# A nanobody against a Sphingobium DUF6894 protein

The starting design is a 124-residue nanobody (VHH) that sits against a loop, strands and a helical face of its target, a DUF6894 domain-containing protein from Sphingobium. All structures and binding effects here are computed, not measured.

Target sequence: MMMPKFRFQIDDGVENDDAWLDLPDLDAARMEAARFMGDMVRDSAVSLWQAGVLQLTAMDENGLYLFEITVMSMDAPALSKTRRS

Starting design: EVQLLESGGGEVQPGGSLRLSCAASGFTVGSSNMSWYRQAPGKQREWVSTILDDGITKYAESVKGRFTISRDNAKNTLYLQMSSLRAEDTAVYYCAKRVKLEDVLKLGLPPYYWGQGTLVTVKP

Modelled complex:
């Protein structure tokens, strides 16, 4: 085996999905996950604000939990109280 | 090539009903997670309903009990049956296909494909 397998799981508050990737090591998996989450926020900003959260979980081929990345969005309470006051 | 074509929008009185259709090509509706979103003038697009590839349905709280998502795999068409319509339901309704995460990551595809939308107007 030249490349380990990683499983990324995405949850956007409505549905989840997963994918298997062949990446050389854990550091590569971290970098790929971070790049993907950045792309998701850029390309799907509307979905982030509707759900308030986007989470990626990474596991190895045996199901061992490795890391997660969570992006959260929320308005400050002051914005809700003072809007159009 | 993935295409989504919505139809069935129009004007309706409060309490009325409409059925929206989304004719799909380039993929199989029954093998995809399919959703309806809507966007009222001046507002952000919001999620309305999803039917998962295994047939499980989910609804936004604001439409639960009034809207029903369904599909006809033989016609490759997604539906949204809307009843008890209210003025707040006025929006352009969009059909969406969720792209599998593997394809997003490996092929650089967008997370969703969108239709052009169909306008639903509920008169006050």
């Amino acid at each position: 085996m030249m490349m380990p397998k990683f499983r990324f799981q995405i949850d956007d508050g409505v549905e989840n999905d997963d994918a298997w990737l062949d990446l050389p090591d854990l550091d590569a998996a971290r970098m790929e996950a971070a790049r993907f989450m950045g792309d998701m926020v850029r390309d799907s900003a509307v979905s982030l604000w509707q759900a308030g959260v986007l989470q990626l979980t990474a596991m190895d081929e045996n199901g061992l939990y490795l890391f997660e990345i969570t992006v959260m969005s929320m308005d400050a309470p002051a914005l809700s109280k003072t809007r159009r006051s | 090539e993935v295409q989504l074509l919505e139809s069935g929008g129009g004007e309706v009185q409060p309490g009325g009903s409409l059925r929206l259709s989304c004719a799909a090509s380039g993929f199989t509706v029954g093998s995809s997670n399919m959703s309806w979103y809507r966007q009222a003038p001046g507002k952000q697009r919001e999620w309305v309903s999803t039917i998962l590839d295994d047939g499980i349905t989910k609804y936004a709280e604001s439409v639960k009990g009034r809207f029903t998502i369904s599909r006809d795999n033989a016609k490759n068409t997604l539906y949204l049956q809307m009843s008890s319509l209210r003025a707040e339901d006025t929006a352009v309704y969009y059909c969406a296909k969720r792209v599998k995460l593997e394809d997003v990551l490996k092929l650089g595809l967008p997370p969703y494909y969108w239709g052009q939308g169909t306008l639903v107007t509920v008169k006050p």

Residues are numbered sequentially along each chain, not by an antibody scheme. Edits are always in the binder.

CDR3 supplies most of the nonpolar contact. Its L101 lies among target F8, I10, D17, D18, A19 and F36, with a backbone hydrogen bond to D17. Binder V104 and L105 also meet target F36, binder P111 rests on target M40, and binder K106 hydrogen-bonds to the backbone of target W20. At the target's acidic loop, binder R98 forms salt bridges with D12 and E15, binder N33 hydrogen-bonds to E15, and binder W47, T50 and K58 gather around V14.

Each mutant is built on, and compared with, the best design so far, called the working design.

## CDR1 and position 111

Following G30S and P111R, the binder is predicted to hold the target about as tightly as the starting design. Position 30 makes no lasting contact with either side chain. Position 111 gives up packing against target M40 for a salt bridge with target D17, which may be an even trade, although the paired edits cannot be separated. Neither is kept.

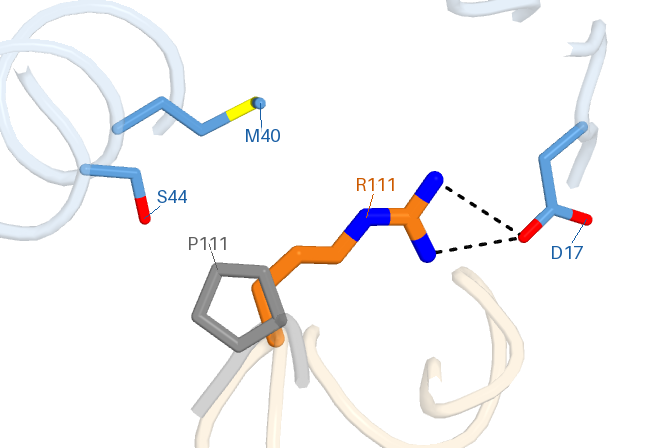
P111R beside target D17, M40 and S44, with the old side chain gray, the new one orange and target residues blue. Each close-up shows one of several predicted models, with close polar atoms joined by dashes; the description keeps to bonds found in a majority of the models.

If S35R is tested, it is expected to come out ahead of the working design. Serine only grazes target E15, whereas arginine forms salt bridges with target D12 and E15 and lies against V14. A long, positive side chain plausibly suits this acidic loop. Elsewhere, binder Y37 gains contact with target V46 and binder Y112 hydrogen-bonds to target S47, while binder R98 stops packing against E15. S35R enters the working design.

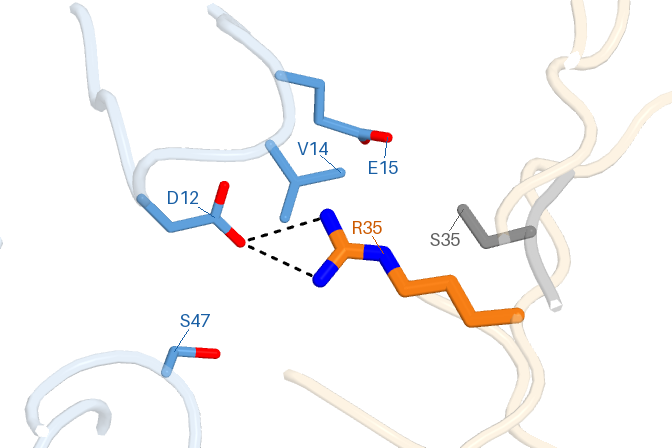
S35R with target D12, V14, E15 and S47.

For the mutant carrying S32T and R35S, predicted affinity is lower than the working design's. Position 32 has no stable contact before or after. Serine at 35 gives up both salt bridges and the contact with target V14, though binder R98 again leans on target E15. Since this undoes the previous edit, the reversion is the likely cause. R35 stays.

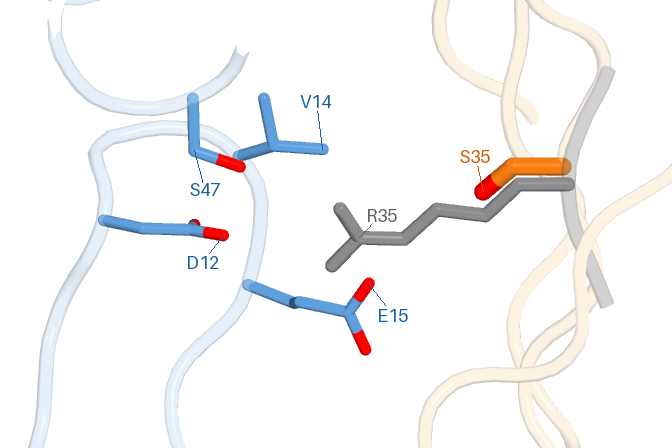
R35S with target D12, V14, E15 and S47.

## The target loop around V14

With R35K and K58T, modelled binding falls far short of the working design's. Beforehand, binder R35 bridges target D12 and E15, and binder K58 hydrogen-bonds to the backbone of target V14. The mutant cannot be placed reliably on the target, so there are no new contacts to interpret and neither edit can take the blame alone. Both are dropped.

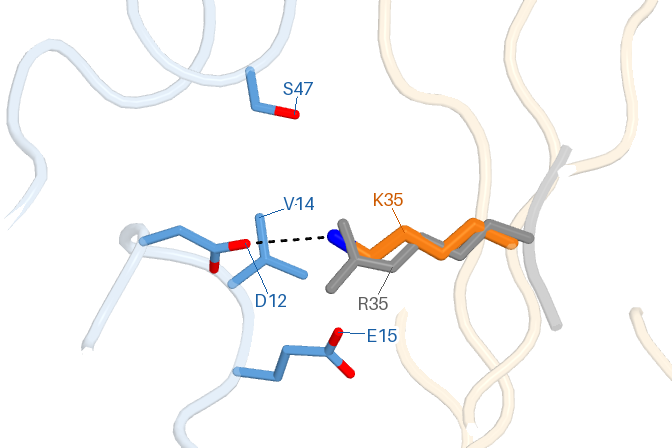
R35K with target D12, V14, E15 and S47.

Computed binding by the K58D mutant trails that of the working design. The hydrogen bond to the backbone of target V14 disappears, and aspartate finds no steady replacement. It is shorter than lysine, cannot donate that bond, and brings negative charge toward an acidic loop, any of which could contribute. K58 is retained.

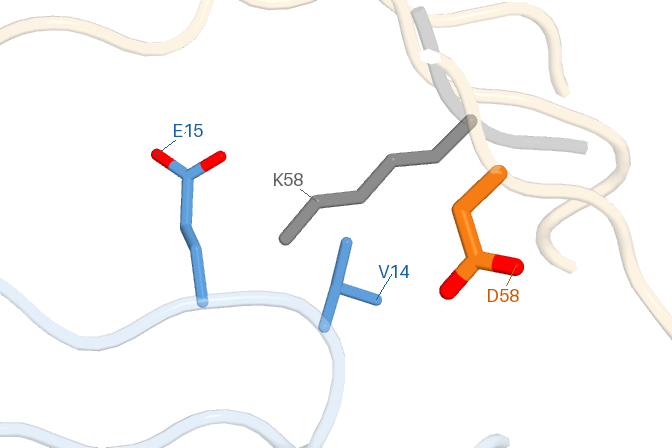
K58D near target V14 and E15.

After L52F, the binder is expected to bind about as tightly as the working design. Leucine only brushes target E15, and the larger ring packs against it, but binder N33 loses its hydrogen bond to the same glutamate. The gain and loss may cancel, and leucine remains.

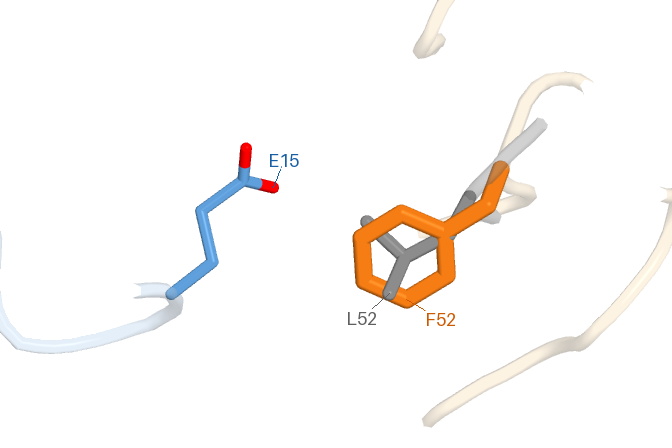
L52F next to target E15.

## The target strand at A19 and W20

Should E102W be tested, the prediction puts it behind the working design. Tryptophan rests on target A19, as glutamate does. Binder Y37 gains a hydrogen bond to target S47, but binder K106 loses its bond to the backbone of target W20. The bulky ring seems to disturb how CDR3 meets this strand, and the edit is discarded.

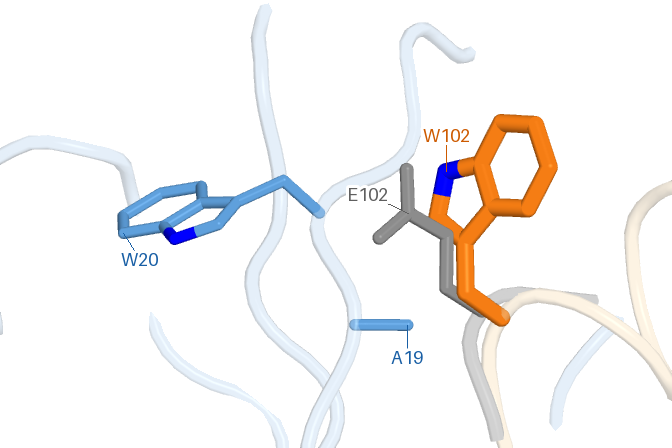
E102W beside target A19 and W20.

For E102M, computed affinity is lower than that of the working design. Methionine also keeps the contact with target A19, and the bond from binder K106 to target W20 is again lost. Because a flexible side chain shares the ring's effect, removing glutamate may matter more than adding bulk. E102 stays.

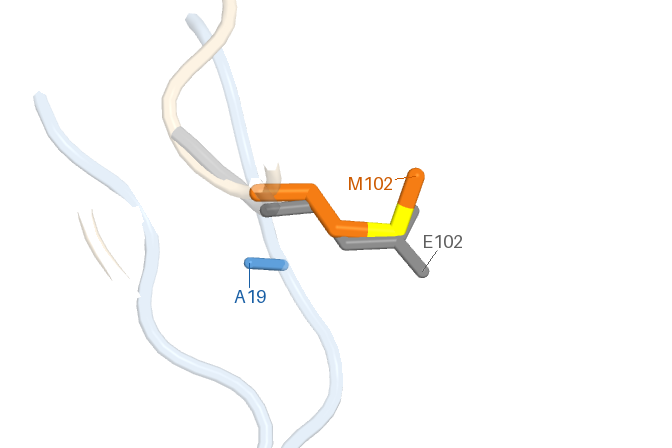
E102M beside target A19.

## The helical face and the edge of CDR1

The P111I mutant outperforms the working design in modelled binding. Proline at this stage touches target M40 and D43, while isoleucine lies across target F36, D39 and M40. Its branched hydrocarbon probably fits the nonpolar patch formed by F36 and M40 better than proline or the arginine tried earlier. Binder Y112 loses a hydrogen bond to target D12, apparently a tolerable cost. The working design now carries S35R and P111I.

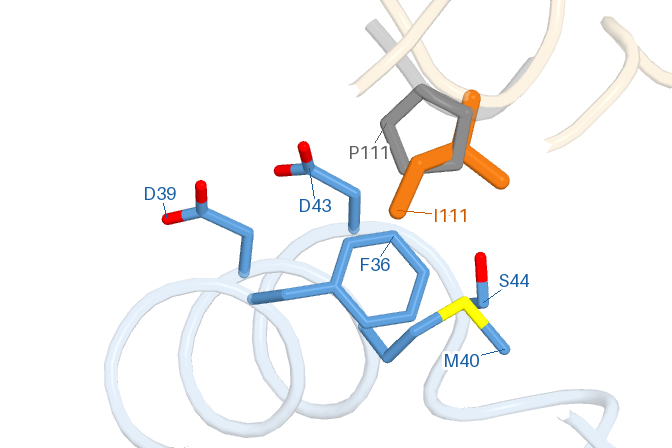
P111I with target F36, D39, M40, D43 and S44.

Predicted binding by the V29I mutant resembles that of the working design. Neither side chain at this CDR1 position keeps contact with the target, so the extra carbon presumably has nothing to engage. The edit is not carried forward.

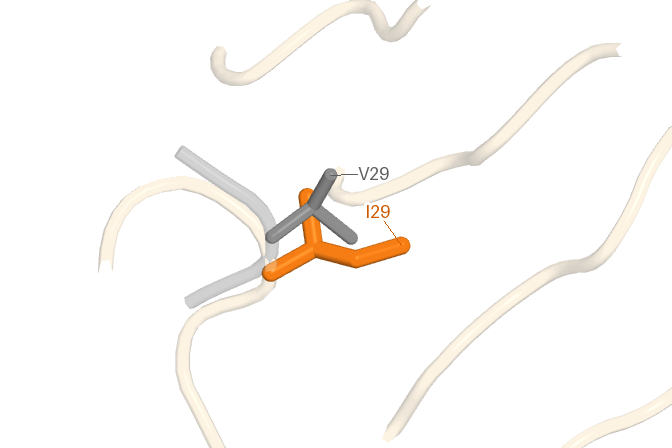
V29I, with no target residue close enough to be drawn.

## The acidic patch and the neighbouring helix

Following R98Y, the binder is predicted to grip the target less tightly than the working design. Arginine's salt bridge with target D12 is replaced by tyrosine packing against target E15 and D17. A neutral ring seems a poor substitute for positive charge among these carboxylates, and R98 is kept.

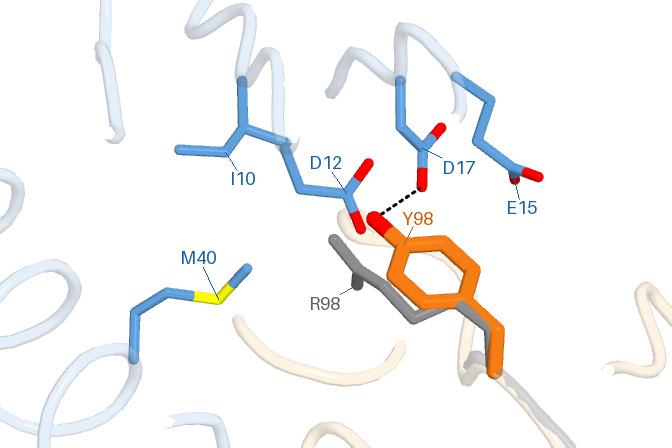
R98Y among target I10, D12, E15, D17 and M40.

If R35S and I111R are tested together, they are expected to finish far behind the working design. Position 35 loses its hold on target D12, V14 and E15. Arginine at 111 still touches target M40 and bridges to D17, but leaves F36 and D39. Binder R98 picks up packing and a salt bridge with target E15, while binder L101 loses target F8. Two individually favorable edits are removed at once, so both changes probably contribute. Neither is adopted.

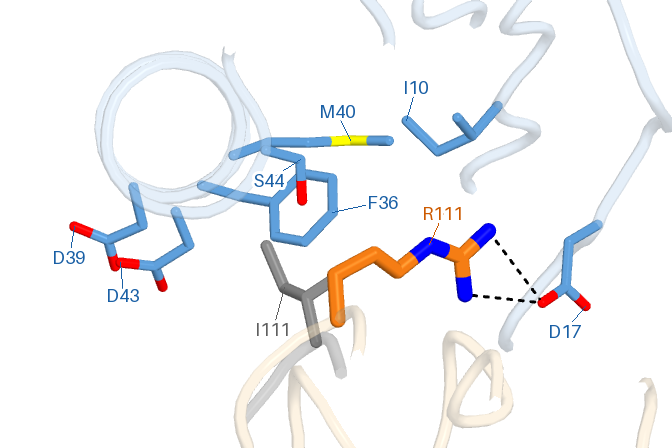
I111R with target I10, D17, F36, D39, M40, D43 and S44.

The L52N mutant has lower predicted affinity than the working design. Leucine by now packs against target E15, and asparagine hardly reaches it. Together with the neutral phenylalanine result, this suggests that position 52 helps by covering the glutamate with a sizeable nonpolar side chain. L52 stays.

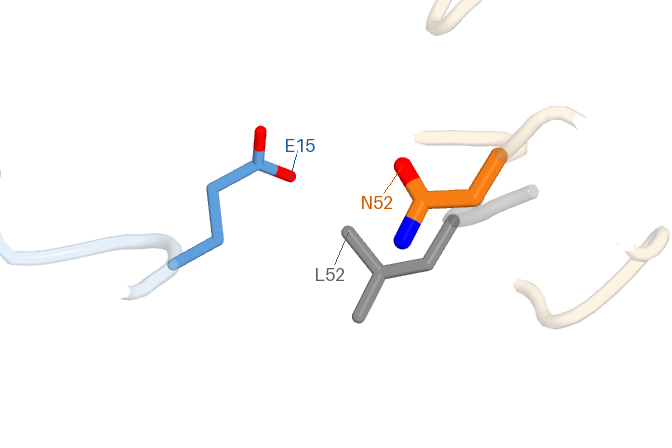
L52N next to target E15.

The R35N mutant's computed binding parallels that of the working design. Asparagine replaces both salt bridges and the target V14 contact with a hydrogen bond to target E15. Binder T50 and R98 gain packing against E15, R98 also forms a salt bridge with it, and binder Y112 loses its bond to target S47. Charge at 35 thus appears dispensable when a polar side chain engages E15 and its neighbours compensate. The working design keeps arginine.

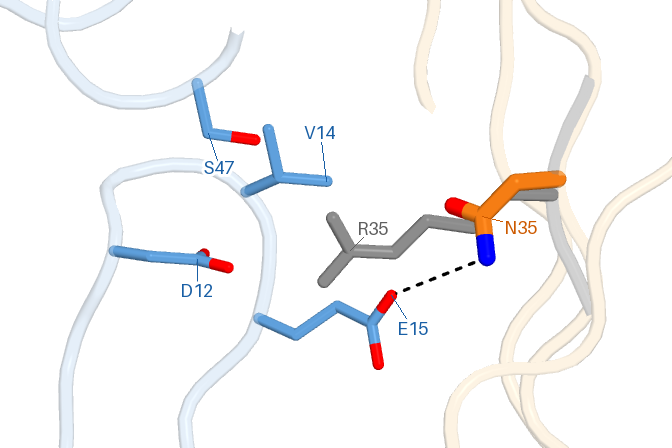
R35N with target D12, V14, E15 and S47.

## CDR2 and the middle of CDR3

With T50N and L101Y, predicted binding far surpasses that of the working design. Asparagine at 50 preserves the contact with target V14 and adds a hydrogen bond to E15. Tyrosine at 101 keeps target I10, D17 and F36, including the backbone bond to D17, and reaches M40 while leaving F8, D18 and A19.

Binder R98 shifts its salt bridging from target D12 to E15 and D17. The hydrogen bonds from binder N33 to target E15 and from binder Y112 to target S47 are lost. Better polar pairing at the loop, an aromatic ring against the helix, or both could explain the gain, since neither edit is tried alone. Both join the working design.

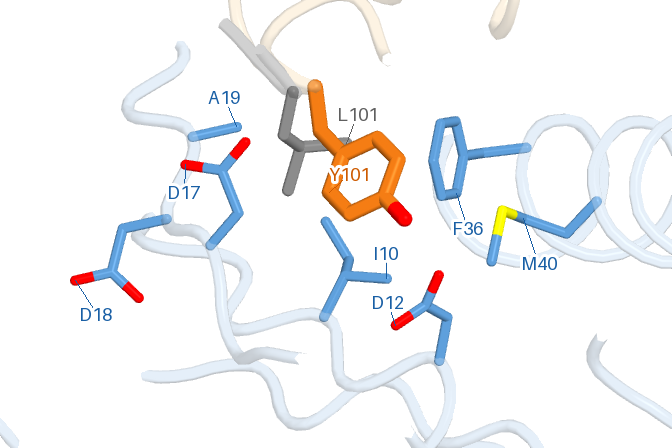
L101Y among target I10, D12, D17, D18, A19, F36 and M40.

After E102L, the binder is expected to bind less tightly than the working design. Glutamate here packs against target A19 and W20 and hydrogen-bonds to the W20 backbone, whereas leucine keeps only A19. As with tryptophan and methionine, a nonpolar replacement costs a hydrogen bond to W20, which may explain the decline. The edit is not kept.

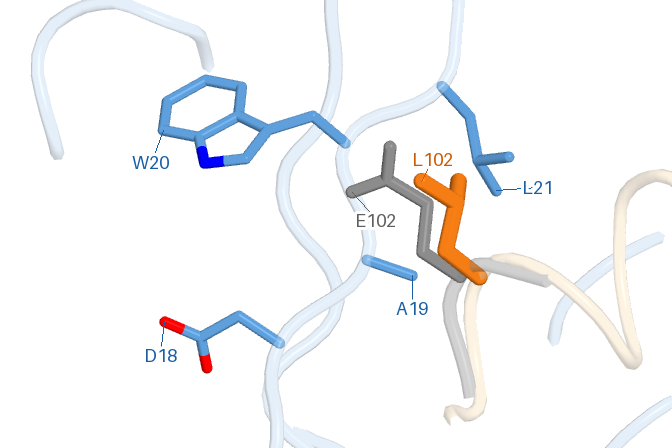
E102L beside target D18, A19, W20 and L21.

## The whole interface

The best design carries S35R, T50N, L101Y and P111I. It is predicted to bind far better than the starting design, and its interface is modelled with confidence.

Final design: EVQLLESGGGEVQPGGSLRLSCAASGFTVGSSNMRWYRQAPGKQREWVSNILDDGITKYAESVKGRFTISRDNAKNTLYLQMSSLRAEDTAVYYCAKRVKYEDVLKLGLPIYYWGQGTLVTVKP

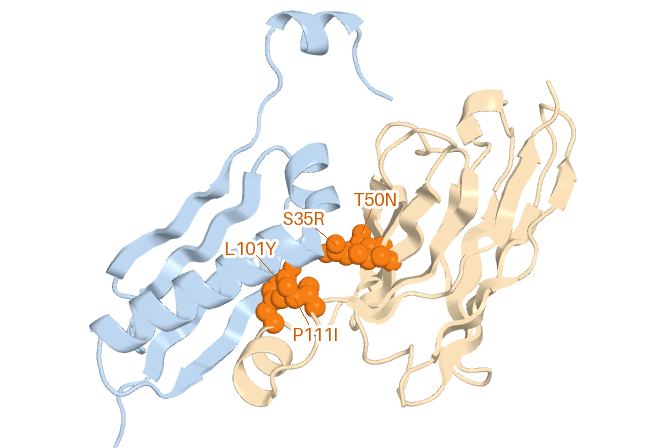
The whole final complex, with the target pale blue, the binder pale orange and side chains that differ from the start as orange spheres.

At the target's acidic D12, E15 and D17, the predictions favor positive charges and hydrogen-bond donors. In the binder that means arginine at 98, arginine or asparagine at 35, and lysine at 58 to reach the backbone of target V14. Leucine or phenylalanine at binder position 52 covers target E15.

Against target F36 and M40, they favor nonpolar surface, with isoleucine at binder position 111 alongside the unvaried V104 and L105. Tyrosine at 101 and asparagine at 50 are supported as a pair. Along the strand, they favor glutamate at binder position 102, with binder K106 bonded to the backbone of target W20.

The binder changes to avoid are nonpolar residues at 102, serine at 35, asparagine at 52, aspartate at 58 and tyrosine at 98, and especially the combinations R35K with K58T and R35S with I111R. The edits at 29, 30 and 32, which make no steady contact with the target, show no sign of a predicted benefit.